Sequence changes in a minibinder designed against poly [ADP-ribose] polymerase

The target was poly [ADP-ribose] polymerase.

Target sequence: MVDQKNPGLENIRHLYHGTTVDNICNISHGGFNRTYCGKNGTVCGYGTYFAVKSHYSCNDKYSAPDKDGYKCVYQAAVIIGRYCKGDQSLREPPYINAQTKEQRYDSVVDNIQAITYFVVFHDDHAYPEYLIKFKP

Starting binder sequence: VIEVYITRLSLESQKKKFKRYLNELFGGGDVEDDDEDETEVYTFETDSIDEIDKPLERARRMHRLLQNLR

Predicted structure:
């Protein structure tokens, strides 16, 4: 019997987003808006990336230290919904049914079997709850 | 020892939009439960950057306690 997947609209997950201190003002005042999202395209498309594990976002690649050595990570409430594997060409999630084109997935991931991060493409899908600032 | 500064954000407009979208997805009628949240700042110490989750969990717990006292 093929395992039936639940619709992906079950919950919010608290995920992590590492960024530079220069972005604190924009994110803390405006959230993860479309202007910010346009800078994050890579392996899974041109959206905002949220890591499942905090240590992933603590890597200097994502939370680069500023001139004083401070690093910045957000914990955000992210609406996961239904998700699929992303690819580098995406500027929005794929349609769930490409023939009917009635509804898109809500987010995409790097690997369905071992999710490292989620990517969302809409301002309303993530809300920055906590700013975590530290100097290792 | 690493000092960790945790700021709880309160973006009224973005928070309401996010909650509205959640309500449309999950249904229900708790749209009116909108506490006046204020920005709260918490300072913690940790032994390792890999343990950033512990100060964060404590900040979340402290926020829940403050909500119950209001």

All structures and binding outcomes described here were computed, and none was measured.

1. The first mutant changed binder phenylalanine 18 to leucine and leucine 56 to alanine. It was disfavored by the calculation, leaving the starting design as the current lead. Phe18, in the first helix, had rested among target Ile12, Ala77, Ile79 and Tyr127, while Leu56, in the second, had met target Tyr16, Gln75, Tyr130 and Ile132. The mutant could not be placed reliably, perhaps because both hydrophobic patches lost bulk together.

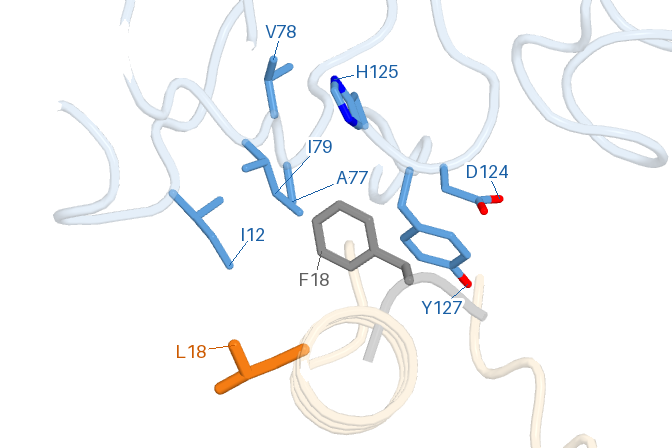
Phenylalanine 18 to leucine, overlaid on the earlier pose, with the old side chain gray, the new one orange and target residues including Ile12, Ile79 and Tyr127 blue. Only one of the repeated predictions is pictured each time, with dashes for its possible hydrogen bonds; the text counts only contacts that most of the models share.

2. The binder received four changes: glutamate 3 to proline, arginine 8 to lysine, leucine 11 to methionine and phenylalanine 18 to serine. Predicted affinity was lower, and no dependable binding geometry emerged. Small, polar serine would fill the Phe18 site poorly, and proline could distort the binder's first strand, but their effects were not separated.

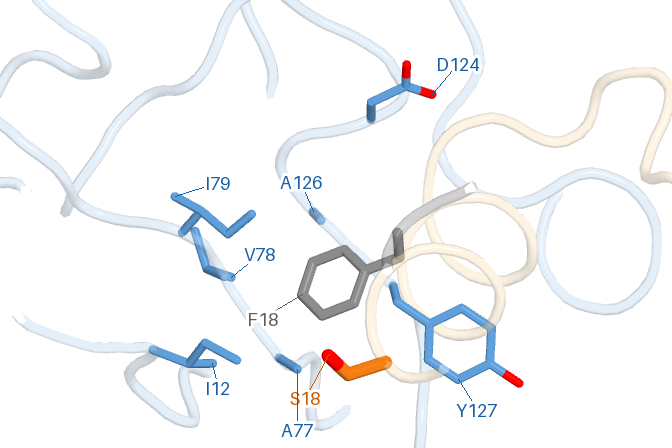
Phenylalanine 18 to serine, overlaid on the earlier pose near target Ile12, Ala77 and Tyr127.

3. Changing binder lysine 15 to arginine and phenylalanine 26 to leucine was computed to be favorable, and this mutant became the current lead. In the first helix, Arg15 still lay against target Tyr127, while Leu26 kept target Asn11 but left target Leu9. Hydrogen bonds appeared from binder Gln14 to the target Gly30 backbone and from binder Tyr21 to target Asp106, so the benefit may have been indirect.

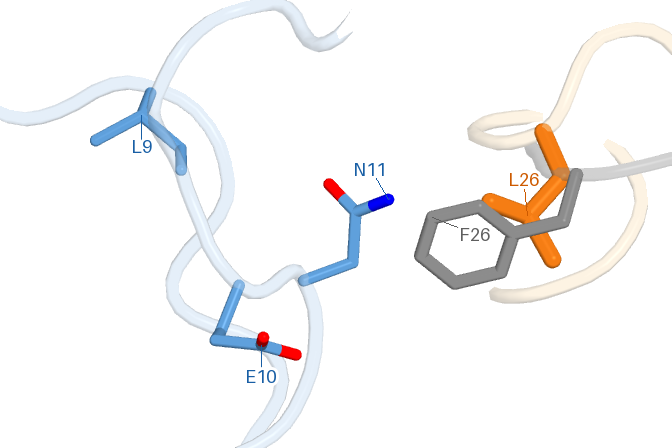
Phenylalanine 26 to leucine beside target Leu9, Glu10 and Asn11.

4. Binder tyrosine 21 was changed to arginine, alanine 59 to leucine and arginine 64 to glutamate. The modelled interface improved, and all three were carried forward. Arg21 lost the bond to target Asp106, kept that to His125 and reached Asp124, an acidic neighbor suited to its charge. In the second helix, Leu59 packed against target Tyr130, which alanine had only grazed. Position 64 had no lasting contact before or after.

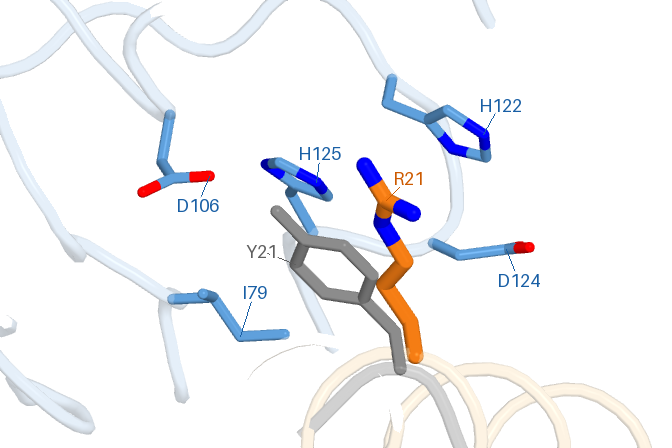
Tyrosine 21 to arginine near target Ile79, Asp106, Asp124 and His125.

5. This mutant changed binder tyrosine 5 to threonine, phenylalanine 18 to tryptophan and leucine 22 to alanine. Predicted affinity was about the same, and the current lead stood. Thr5 preserved the strand's backbone pairing with target Lys133. Trp18 added a hydrogen bond to the target Ala77 backbone, whereas Ala22 no longer reached target Ile12. The individual effects may have been small or may have cancelled.

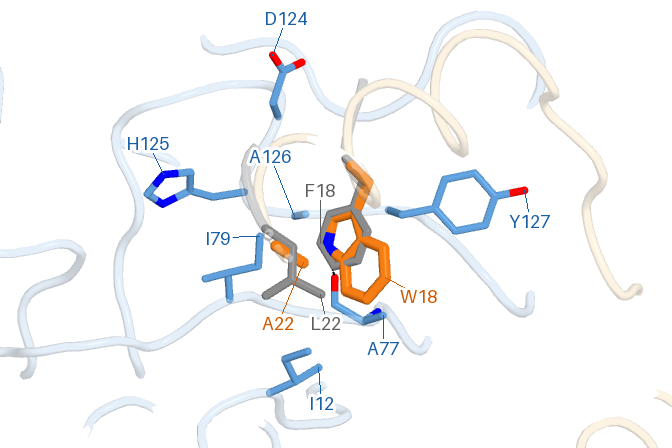
Phenylalanine 18 to tryptophan and leucine 22 to alanine near target Ile12, Ala77 and Ile79.

6. With binder leucine 9 changed to alanine and leucine 25 to tryptophan, the modelled interface deteriorated sharply. In the loop after the first strand, Ala9 lost contact with target Ser28, and both it and binder Leu11 lost their backbone hydrogen bonds to target Tyr127. Trp25 gave up leucine's contacts with target Ile79 and Asp106. A loosened loop, excessive bulk at position 25, or both could have been responsible.

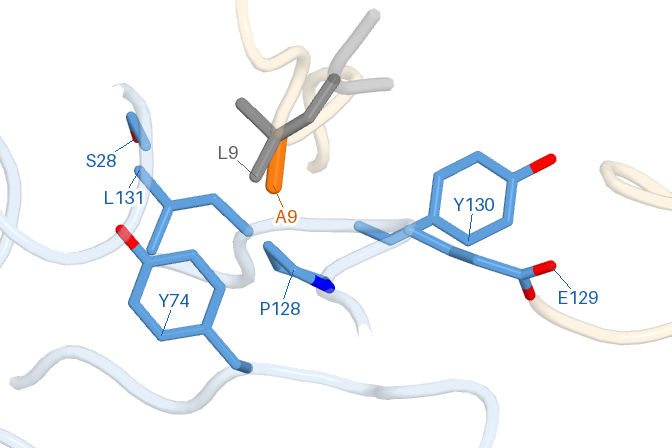
Leucine 9 to alanine near target Ser28, Tyr74 and Pro128.

7. Binder tyrosine 5 was changed to threonine, lysine 17 to arginine, phenylalanine 18 to tryptophan and leucine 25 to valine. The calculation favored this mutant, making it the current lead. Arg17 formed a salt bridge with target Asp124, and Trp18, whose ring carries a donor that phenylalanine lacks, bonded to the target Ala77 backbone. Thr5 and Val25 kept existing contacts, while binder Gln14 switched its backbone partners from target Gly30 to Ile27 and Ser28. Comparison with mutant 5 pointed toward Arg17, Val25 or the retained Leu22 without isolating any.

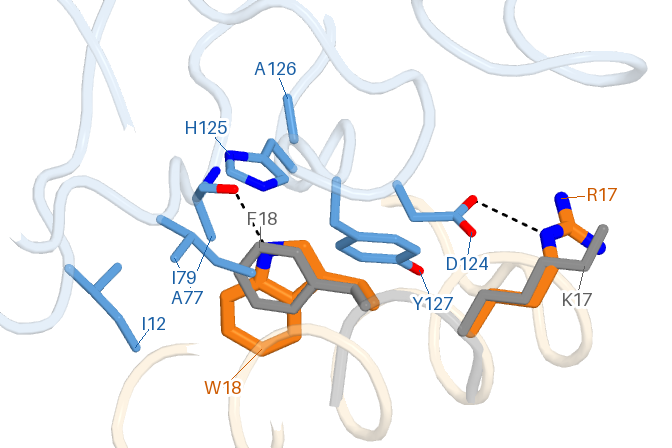
Phenylalanine 18 to tryptophan and lysine 17 to arginine near target Ala77, Asp124 and Tyr127.

8. The single change of binder proline 55 to alanine gave higher predicted affinity and was kept in the current lead. Neither residue touched the target steadily, although binder Arg15 gained a hydrogen bond to target Tyr127. Proline interrupts helical hydrogen bonding, so alanine plausibly steadied the second helix, which presents binder Leu56 and Arg60.

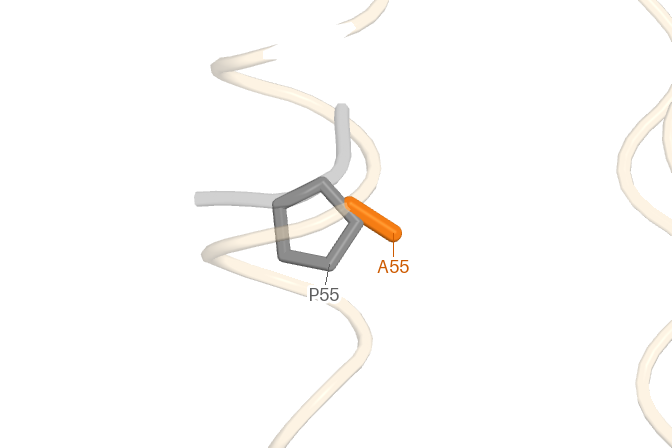
Proline 55 to alanine, with no target residue near enough to draw.

9. Changing binder glutamine 14 to methionine, leucine 56 to tryptophan and arginine 60 to lysine was strongly disfavored by the calculation. Met14 exchanged hydrogen bonds to target Ile27 and Ser28 for packing around Gly30 and Gly31. Trp56 lost target Tyr16 and Ile132. The shorter Lys60 still bonded to target Gln75 but lacked arginine's hydrogen bond to His14 and salt bridge to Glu129. The binder loop's backbone bonds to target Tyr127 also disappeared, leaving several possible causes.

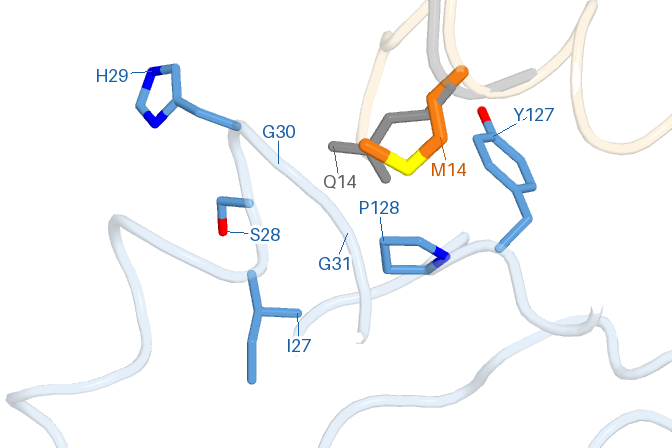
Glutamine 14 to methionine near target Ile27, Ser28, Gly30 and Tyr127.

10. Binder threonine 5 was changed to tyrosine and arginine 60 to leucine. Predicted affinity was much lower. Position 5 kept its backbone pairing with target Lys133, but Leu60 scarcely reached target His14, Gln75 and Glu129 and had no polar group to offer them. Position 60 was thus the likelier cause, although binder Gln14 and Asp50 also lost hydrogen bonds.

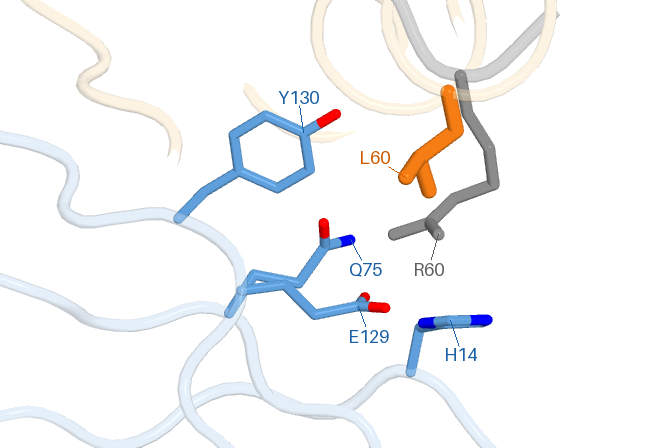
Arginine 60 to leucine near target His14, Gln75 and Glu129.

11. This mutant changed binder arginine 15 to lysine, arginine 21 to aspartate and arginine 60 to methionine. The combination was computed to be highly unfavorable. Lys15 and Asp21 both lost stable contact, the latter perhaps repelled by target Asp124. Met60 lay against target His14 and Tyr130 without replacing arginine's polar bonds. Any of these losses could have contributed.

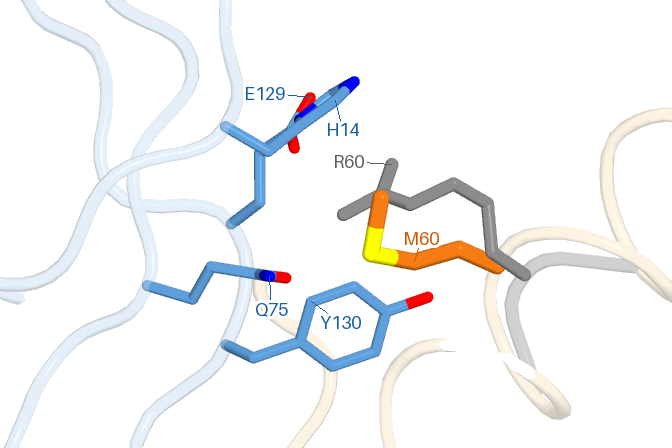
Arginine 60 to methionine near target His14, Glu129 and Tyr130.

12. Binder valine 4 was changed to isoleucine, leucine 22 to isoleucine, isoleucine 49 to threonine and arginine 60 to leucine. The modelled interface deteriorated greatly. Ile4 gained packing against target Phe134, and Ile22 and Thr49 retained their predecessors' partners. Leu60 touched target His14 and Tyr130 but made no polar bonds, again suggesting that packing could not substitute for arginine.

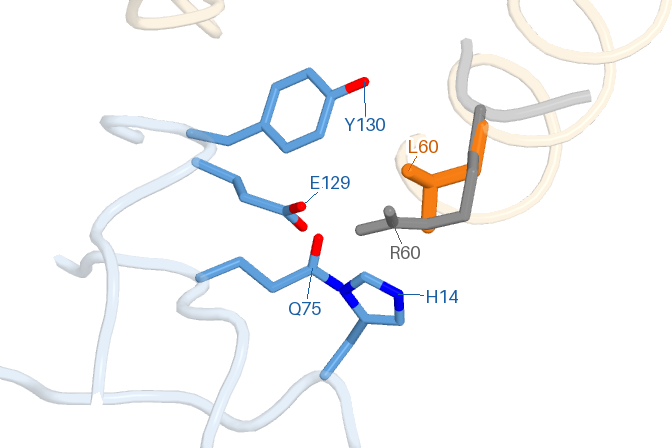
Arginine 60 to leucine beside target His14, Gln75, Glu129 and Tyr130.

13. When binder arginine 15 was changed to phenylalanine and isoleucine 52 to valine, predicted affinity was far lower. Phe15 touched target Tyr127 without hydrogen bonding to it. Val52, in the second helix, still met target Ile132, although binder Ile6 no longer did. These modest differences did not fully explain so large a decline.

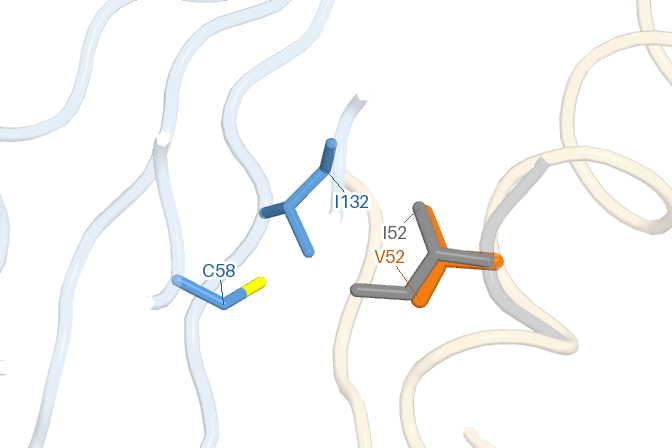
Isoleucine 52 to valine near target Cys58 and Ile132.

14. Changing binder glutamine 14 to leucine and leucine 22 to alanine was computed to be roughly neutral, and neither was adopted. Leu14 replaced glutamine's hydrogen bonds with packing against target Gly30, Gly31 and Pro128. Ala22 lost target Ile12, but binder Leu26 picked up that contact, possibly compensating.

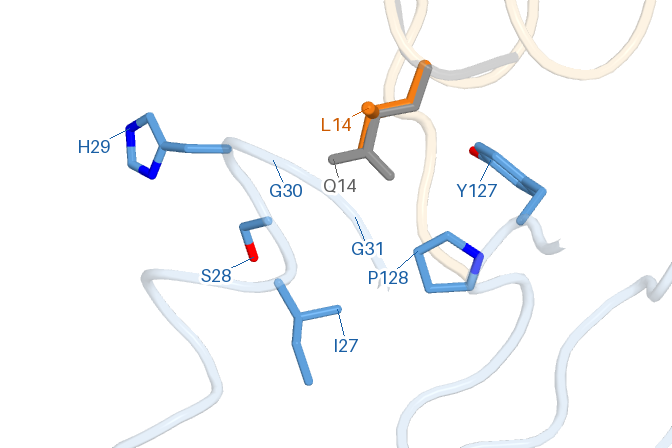
Glutamine 14 to leucine near target Gly30, Gly31 and Pro128.

15. Binder glutamine 14 was changed to leucine and glycine 28 to isoleucine. Predicted affinity was essentially unchanged, so the current lead remained. Leu14 packed as in the preceding mutant, and loop position 28 stayed out of steady contact. Because Met14 had touched the same target residues, the decline in mutant 9 more probably arose at position 56 or 60.

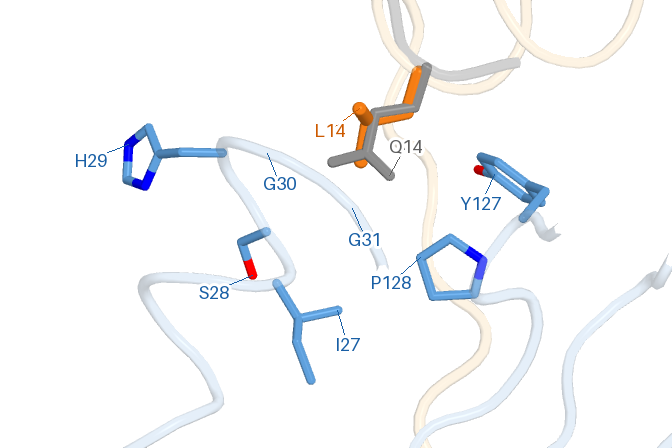
Glutamine 14 to leucine beside target Ile27, Ser28 and Tyr127.

16. With binder isoleucine 49 changed to valine and leucine 56 to valine, the calculation showed no clear preference, and the current lead was retained. Val49 kept target Phe134 but lost Cys58, while Val56 lost only target Tyr16. Binder Arg60 lost its bonds to target Gln75 and Glu129, suggesting that those bonds alone did not account for arginine's apparent value.

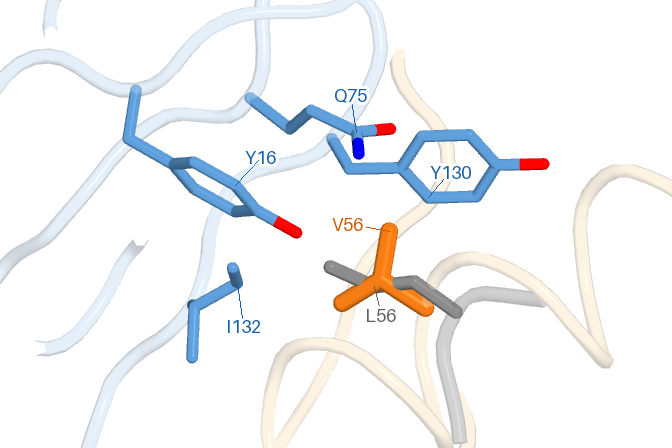
Leucine 56 to valine near target Tyr16, Gln75, Tyr130 and Ile132.

17. This mutant changed binder leucine 9 to tyrosine and arginine 17 to tyrosine. It was heavily disfavored by the calculation, which found no trustworthy placement. Tyr9 may have been too large for the site formed by target Tyr74, Pro128 and Leu131, and uncharged Tyr17 could not reproduce the salt bridge to target Asp124.

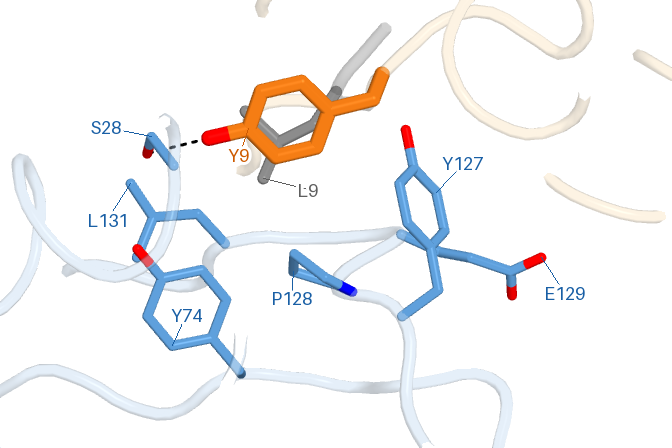
Leucine 9 to tyrosine near target Tyr74, Pro128 and Leu131.

18. Changing binder isoleucine 2 to leucine, leucine 11 to valine and aspartate 50 to phenylalanine gave lower predicted affinity. Leu2, in the first strand, kept target Pro136 but lost Phe134. Val11 only brushed target Tyr127, and both it and binder Leu9 lost their backbone bonds to that residue. In the second helix, Phe50 replaced a hydrogen bond to target His55 with packing. The penalty could not be assigned to one change.

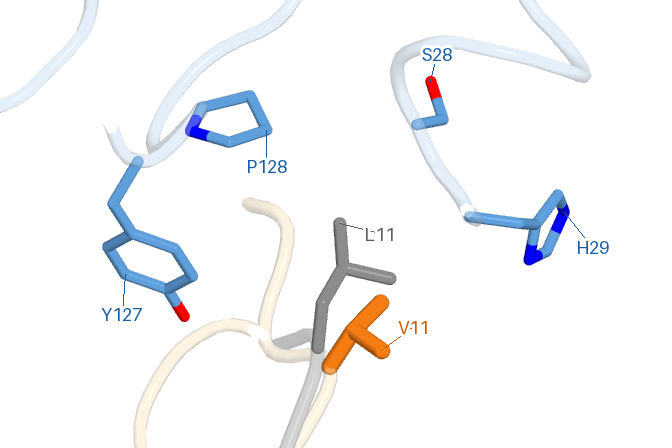
Leucine 11 to valine near target Ser28, His29 and Tyr127.

The best design overall was mutant 8, which also carried the changes from mutants 3, 4 and 7. The calculation favored it greatly over the starting design and placed its interface with confidence.

Final binder sequence: VIEVTITRLSLESQRKRWKRRLNEVLGGGDVEDDDEDETEVYTFETDSIDEIDKALERLRRMHELLQNLR

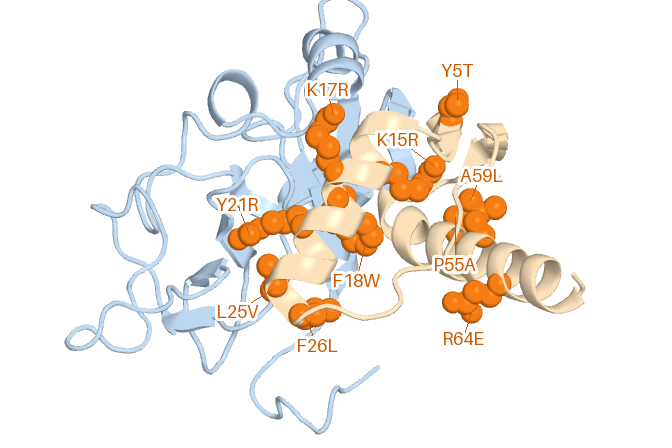
The final complex, with the target pale blue, the binder pale orange and side chains differing from the start as orange spheres.

The predictions favored a binder whose strand and adjoining loop paired, through the backbones of positions 5, 7 and 9, with target Lys133, Leu131 and Glu129. Position 5 accepted tyrosine or threonine, while leucines at 9 and 11 accompanied the loop's bonds to target Tyr127.

In the first helix, the favored designs placed a large aromatic residue at 18 against target Ile12, Ala77 and Ile79, with arginines at 15, 17 and 21 engaging target Tyr127, Asp124 and His125. In the second, they presented aliphatic side chains at 49, 52 and 56 toward target Phe134, Ile132 and Tyr130, aspartates at 50 and 53 for hydrogen bonding, and arginine at 60 toward target His14, Gln75 and Glu129. Alanine in place of proline at 55 was the only benefit shown in isolation. Leucine at 14, alanine at 22 and valine at 49 and 56 appeared tolerated.

The predictions argued most consistently against replacing binder Arg60, since every such mutant fared far worse. Also disfavored were alanine or tyrosine at 9, valine at 11, smaller residues at 18, aspartate at 21, tryptophan at 25 or 56, and phenylalanine at 15 with valine at 52. All these warnings rested on mutants carrying several changes.